Side-chain changes at the interface between a nanobody and a DUF695 domain protein

The starting design is a 112-residue nanobody that rests mainly through CDR2 against the strands of its target, a DUF695 domain-containing protein from Gammaproteobacteria. All structures and outcomes here are computed rather than measured, with the effect of each change inferred from a prediction of the interface.

Target: MTQYFQVHQDKFKQLASVACSLKATLNTKFHRYWIDTAEQYPAEVAPLLKQLDQLLEDIDKEDMALLQEGTAECSLIVAEWSVFFAGEGSYMIYSYQPAAIAEFNADIHLEKNRNTTERIHFTKALADGWYIEYLNEP

Starting design: EVQLVESGGGLVQAGGSLRLSCVASGITSSRLDMAWYRQPPGNERDWVATIFLAIMFLADSVKGRFTVSRDNAKNTLYLQMNSLEPEDTATYYCWDDHHQIWGQGTLVTVSS

The predicted pose of the binder on its target:
């Protein structure tokens, strides 16, 4: 995830700009966006949607969440993977401007060191307001 | 075609609790993006709660009193409402943003 972000860092920066512009135009507190859904939106956002679809496709994604979290007017979630059943499971995501920071500690949070029998939550800073975020809910 | 059916509304005294359910039917895809909205009498619909990746997102007016959960196997969204106040009186709607559909709503009345 870190190397992939570094290779596509300009795409993630553009993604944040375009997606947050869309969120502001829609004036929404929470919205899940899916590619190829332009007909579901006002015509005025069509240029933003075209850019957003291309940026998401460029990073091999089909959707993202736009939300307002904490003091940030715009926060974003792009899922890498998620496996949940009955409130138990884990996810790994790219998170833009998350409200809650759970400091990364390599001694317990690196994959080889994780104890997945316990709840684990961390945010690892990347760049430009983006983080890797992991949650394990035993 | 996807349909949303809410249930669990009713009359409750202030300080009481209710649990709402929203069942999605007609599903041929896992692309569901369900949320709770409410419409107080004579007012616009307001967003209440969404769950995404096991993270609860709640409107400020209900934080600490309401919780939201989802059972993906049953395509069901729940809203647990505690410490209810008369201002929580509204018709509560389930919304699926991906399919752009509303449920028919369930009325919650909180008496003082």
């Amino acid at each position: 995830m870190t190397q992939y972000f570094q290779v596509h860092q300009d795409k993630f920066k553009q993604l944040a700009s375009v997606a947050c512009s869309l969120k502001a135009t829609l004036n929404t507190k929470f919205h899940r966006y899916w590619i190829d859904t332009a007909e579901q939106y006002p015509a005025e956002v069509a240029p933003l949607l075209k850019q957003l679809d291309q940026l998401l496709e460029d990073i091999d994604k089909e959707d993202m969440a736009l939300l307002q979290e904490g003091t940030a007017e715009c926060s974003l979630i792009v899922a890498e993977w998620s496996v949940f059943f009955a409130g138990e499971g884990s996810y790994m995501i790219y998170s833009y401007q998350p409200a809650a920071i759970a400091e990364f500690n390599a001694d317990i949070h690196l994959e080889k060191n994780r104890n997945t029998t316990e709840r684990i939550h961390f945010t690892k800073a990347l760049a430009d307001g983006w983080y890797i975020e992991y949650l394990n809910e035993p | 075609e996807v349909q949303l059916v809410e249930s669990g509304g009713g009359l409750v005294q202030a300080g009481g609790s209710l649990r709402l359910s929203c069942v999605a039917s007609g599903i041929t895809s896992s692309r569901l993006d369900m949320a709770w909205y409410r419409q107080p009498p004579g007012n616009e619909r307001d967003w209440v709660a969404t769950i995404f990746l096991a993270i609860m997102f709640l409107a400020d007016s209900v934080k600490g009193r309401f919780t939201v959960s989802r059972d993906n196997a049953k395509n069901t969204l729940y809203l647990q409402m505690n410490s209810l106040e008369p201002e929580d009186t509204a018709t509560y709607y389930c919304w699926d943003d991906h399919h752009q559909i509303w449920g028919q709503g369930t009325l919650v009345t909180v008496s003082s």

Numbering is sequential along each chain and follows no antibody scheme. The binder's W47, T50, F52 and F57 gather around target F30, while its L53, A54 and I55 cover target Y91 and F84. In CDR1, R31 forms a salt bridge with target E62, and D33 lies against target R32. Each candidate is made from, and compared with, the best design so far, called the template.

Once I55→E is in the sequence, predicted affinity is lower. The isoleucine lies against target Y91, whereas the glutamate candidate cannot be placed reliably. A negative charge may be unwelcome on this largely nonpolar patch, and the template is unchanged.

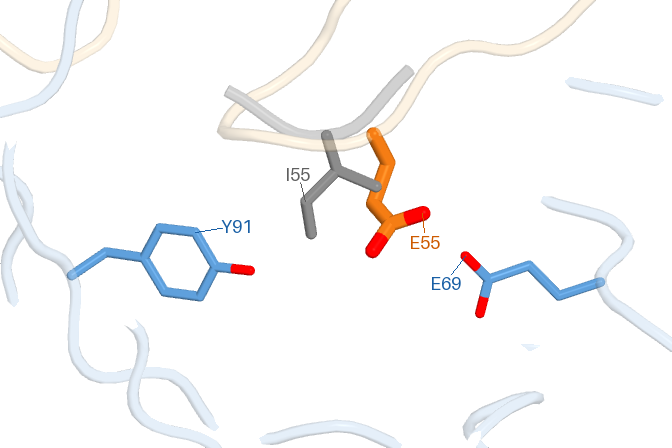
I55→E with target E69 and Y91, showing the old side chain in gray, the new one in orange and target residues in blue. Dashes in these pictures mark polar contacts in a single prediction; the text counts only contacts that most of the models share.

In the computational screen, F57→L is predicted to strengthen binding. The phenylalanine touches target F30 and L67; the leucine touches F30 and I77, and the binder shifts. Binder R31 loses its salt bridge, framework D46 gains one with target K29, and F52 trades target F30 for M64. The smaller hydrophobic side chain may allow a better seating, and this candidate becomes the template.

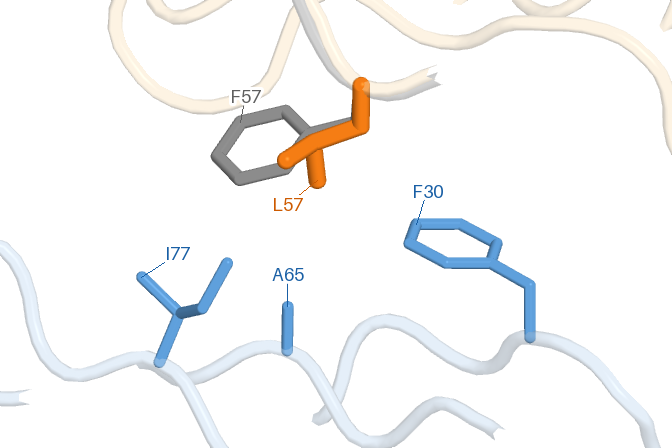
F57→L with target F30, A65 and I77, the old binder laid onto the new pose.

T50→S seems to leave predicted affinity about intact. Both residues contact target F30, suggesting that the threonine's methyl group adds little in this setting. The template keeps threonine.

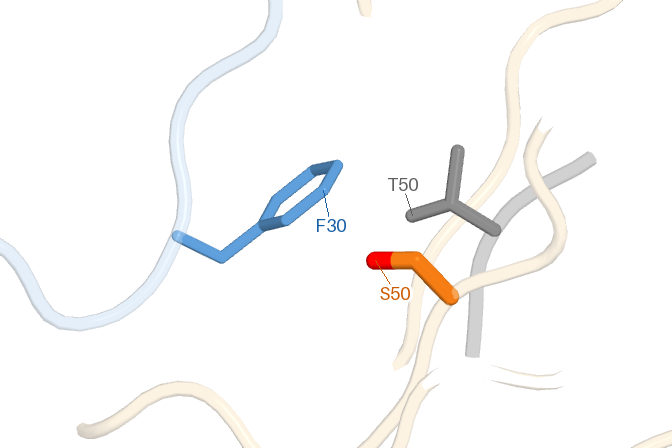
T50→S beside target F30.

I55→K is classed by the prediction as affinity-enhancing. In the template, the isoleucine meets target S82 and Y91. The lysine lies along Y91, I77 and I93 and forms a salt bridge with target E133. Its hydrocarbon stem suits the nonpolar surface while its charged tip reaches an acid, which could also explain why glutamate fares poorly here. K55 is carried forward.

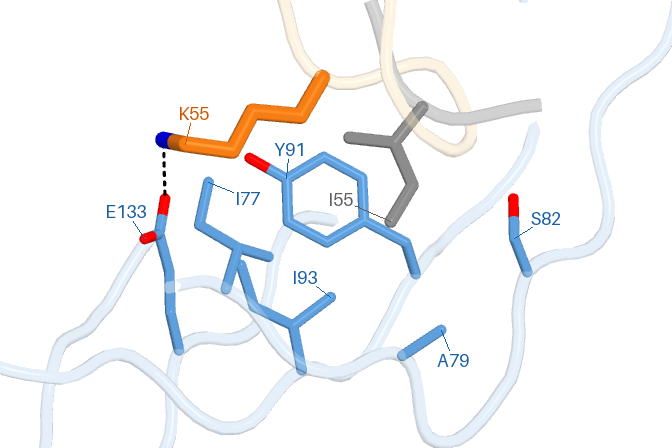
I55→K with target I77, A79, S82, Y91, I93 and E133.

When L53→I is modeled, the stability of the complex is essentially unaffected. Both isomers touch target A79 and S82. A backbone hydrogen bond to S82 disappears, while binder R31 regains its salt bridge and F52 reaches target A79, so gains and losses may cancel. Leucine stays.

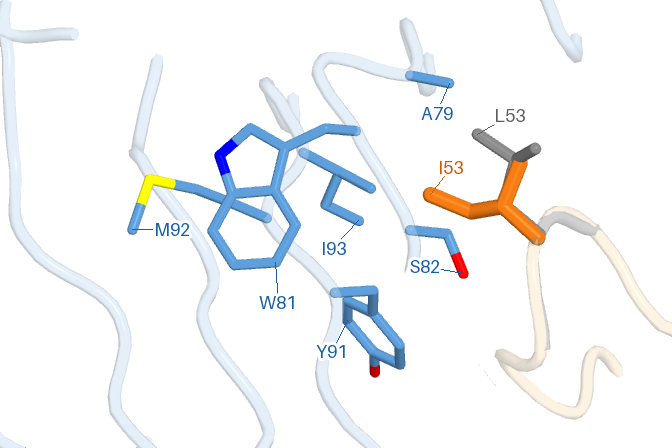
L53→I with target A79, W81, S82, Y91 and I93.

F52→H merits a look, because it is predicted to impair binding severely. The phenylalanine sits among target R32, M64, A65 and I77, and with histidine no dependable arrangement of the complex emerges. A smaller, more polar ring is probably a poor match for this mostly hydrophobic site. The template retains F52.

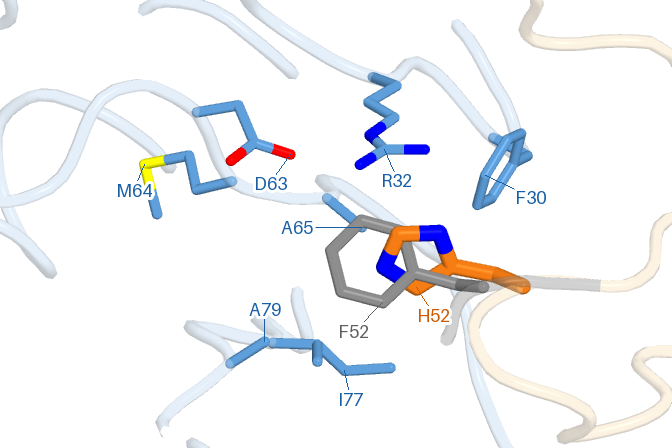
F52→H among target F30, R32, M64, A65 and I77.

With L57→A in place, affinity is expected to be lower. The template's leucine now rests on target L67 and I77, but alanine only grazes Q68. The binder moves, losing the salt bridge from D46 to target K29 and bringing its R31 near the like-charged target R32. A methyl group appears too small to hold this position, and the change is dropped.

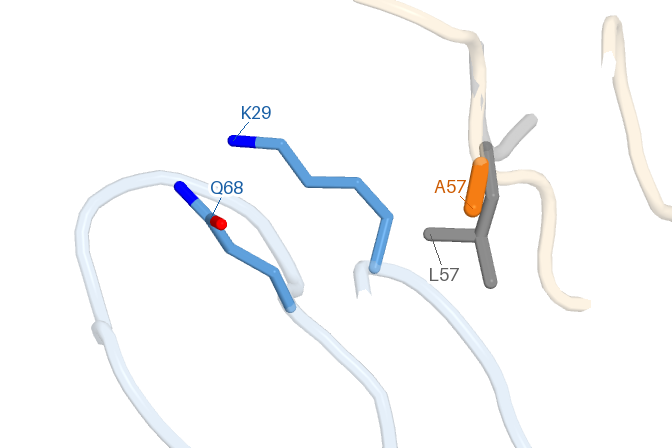
L57→A with target K29 and Q68, the old binder laid onto the new pose.

The screen predicts that D33→P weakens binding. The template's aspartate forms a salt bridge with target R32; proline touches R32 and F30 but has no charge to offer. The binder also shifts, parting its D46 from target K29 and its W47 from target F30. The two lost ion pairs plausibly outweigh the new packing, and D33 remains.

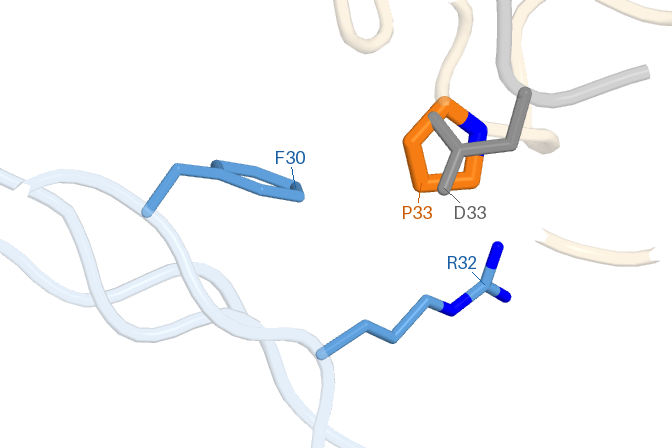
D33→P with target F30 and R32, the old binder laid onto the new pose.

L57→R seems to diminish predicted affinity greatly. Leucine's contacts with target L67 and I77 give way to a complex too uncertain to interpret. Burying a long, charged side chain against those aliphatic residues is likely to be costly, and the template stands.

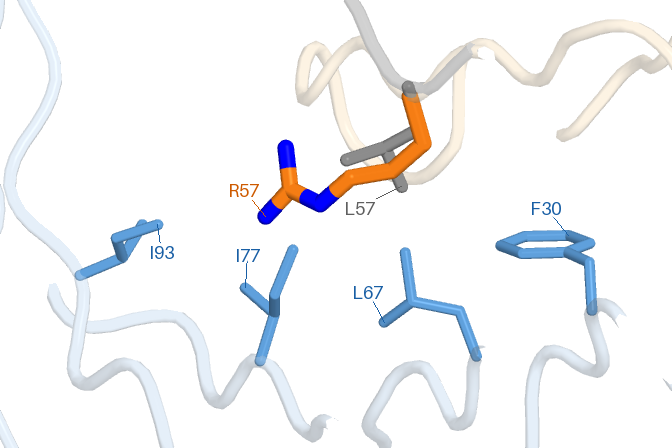
L57→R with target F30, L67, I77 and I93, the candidate laid onto the earlier design's pose.

D33→E falls in the affinity-reducing class of predictions. Glutamate preserves the salt bridge with target R32, yet the binder shifts, its D46 leaving target K29 and its L53 leaving target A79. One extra methylene may mean that the pairing can be kept only at the expense of other contacts. Aspartate is retained.

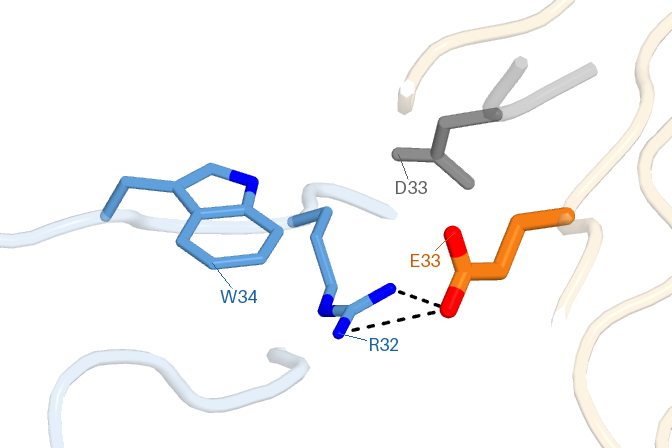
D33→E with target R32 and W34.

Modeling M56→P yields a more stable complex. Neither residue makes a lasting contact with the target, and the only difference elsewhere is that binder D33 no longer packs against target R32, so the contacts do not explain the gain. Proline might stiffen CDR2 between K55 and L57, though this is conjecture. The candidate becomes the template.

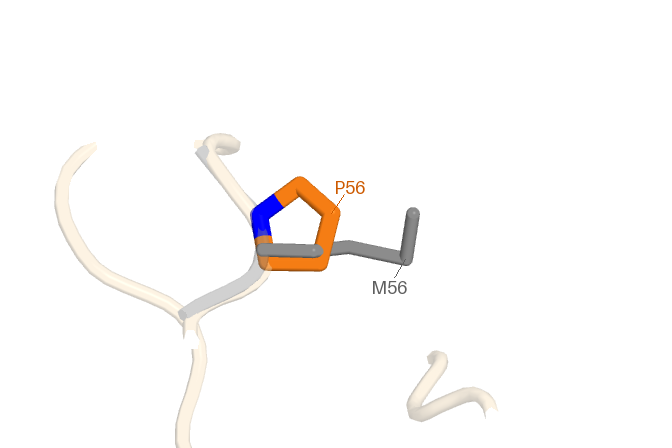
M56→P, with no target residue close enough to be drawn.

L57→I merits a look, because it is predicted to impair binding. Isoleucine meets the same target residues as leucine, L67 and I77. Binder D33 regains its packing on target R32, but F52 loses target M64. Branching nearer the backbone may subtly disturb the fit, and leucine is kept.

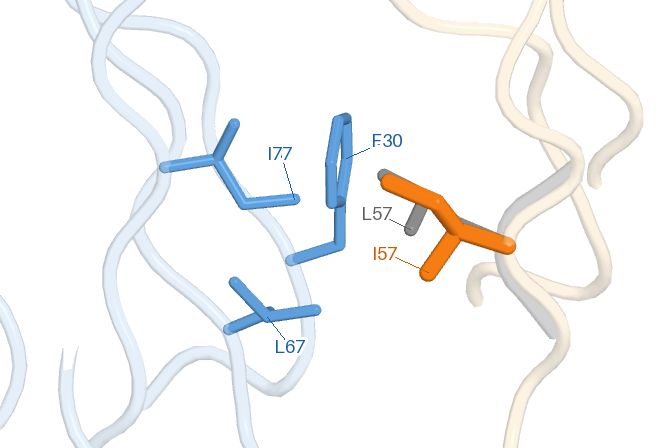
L57→I with target F30, L67 and I77.

Once K55→F is introduced, predicted affinity is far lower. The ring keeps target Y91 and I93 and adds S82 and F84, but gives up I77 and the salt bridge to E133. Binder L53 and A54 lose their own contacts with S82 and F84. The ring thus appears to displace its neighbors as well as removing a useful charge, and lysine stays.

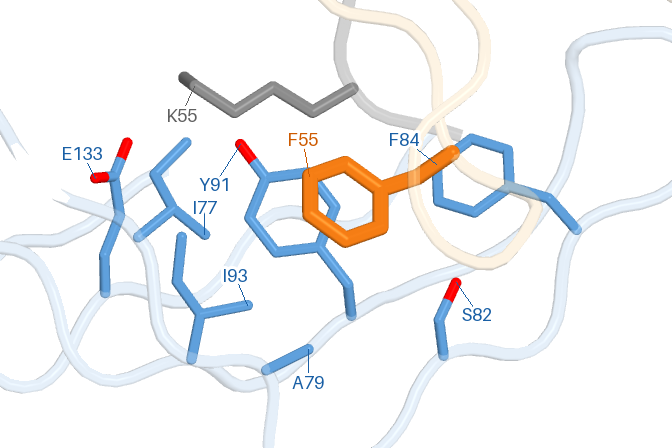
K55→F with target I77, S82, F84, Y91, I93 and E133.

T50→S, screened on the present template, is predicted to strengthen binding. Serine again keeps the contact with target F30, but now binder F52 reaches target A79 and D97 in CDR3 reaches target R32. Since this change was neutral before K55 and P56 were present, any room freed by removing the methyl seems useful only in some contexts. S50 is carried forward.

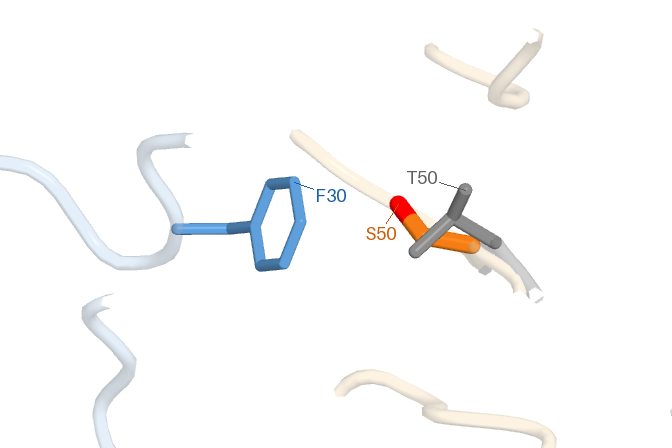
T50→S in the later template, beside target F30.

H98→G appears to leave predicted affinity much as it was. Neither side of this CDR3 exchange engages the target consistently, which fits the lack of effect. The template keeps histidine.

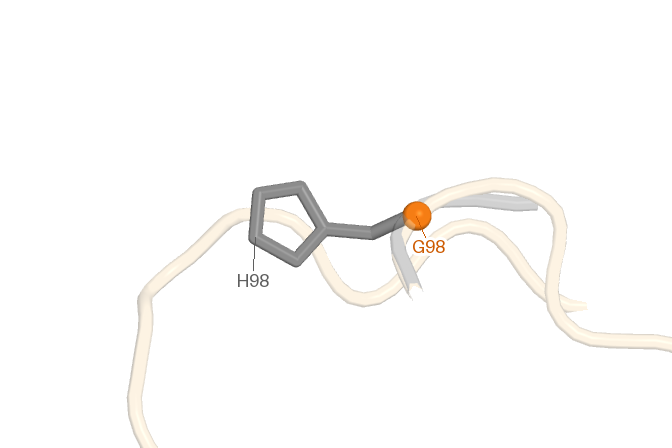
H98→G, with no target residue near enough to show.

L53→F is classed as roughly affinity-neutral in the prediction. The ring keeps leucine's contacts with target A79 and S82 and extends to W81 and I93, while binder D97 loses target R32. The broader coverage brings no net benefit, and the change is not adopted.

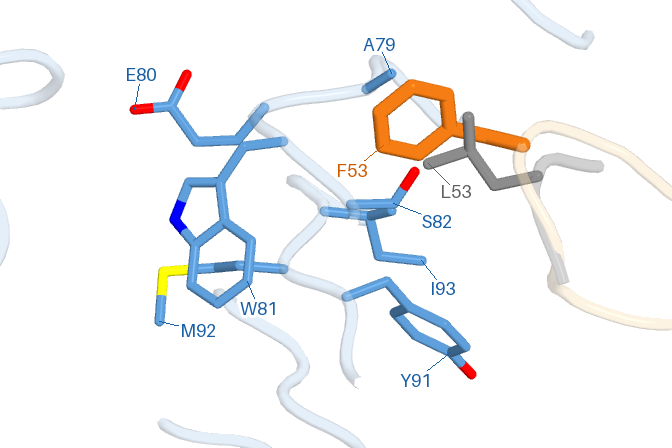
L53→F with target A79, W81, S82, Y91 and I93.

The best design overall carries T50→S + I55→K + M56→P + F57→L. Its interface is modeled with confidence, and it is predicted to bind far better than the starting design.

Final design: EVQLVESGGGLVQAGGSLRLSCVASGITSSRLDMAWYRQPPGNERDWVASIFLAKPLLADSVKGRFTVSRDNAKNTLYLQMNSLEPEDTATYYCWDDHHQIWGQGTLVTVSS

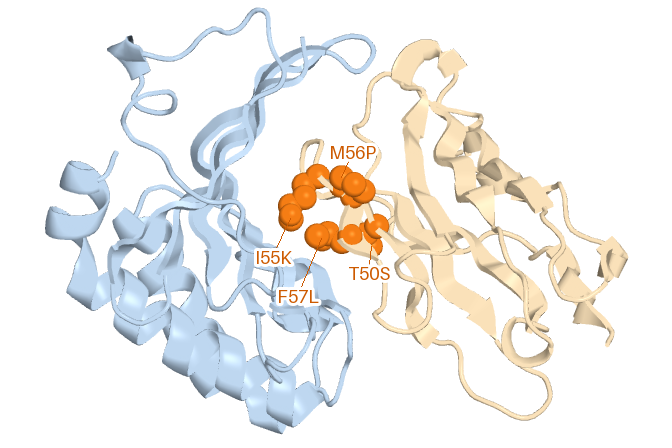
The final complex, with the target in pale blue, the binder in pale orange and the side chains that differ from the start as orange spheres.

For this target, the predictions favor a hydrophobic center bordered by matched charges. At the center, they favor phenylalanine at binder position 52, against target M64, A65, I77 and A79, and leucine at 57, against target L67 and I77. Binder W47 and a small residue at 50 cover target F30. Position 53 accepts leucine, isoleucine or phenylalanine about equally, and proline is preferred to methionine at 56 despite making no steady contact.

Around that center, the predictions favor lysine at 55, reaching across target Y91 and I93 to E133, and the short acid D33 opposite target R32. The final model also pairs framework D46 and K63 with target K29 and E69, and has hydrogen bonds from binder D60 and D97 to the target's G70 backbone and W34, although none of these binder positions was varied. The predictions disfavor histidine at 52, an acid or aromatic ring at 55, a charged, tiny, aromatic or β-branched residue in place of L57, and any change at 33 that removes the charge or lengthens its reach.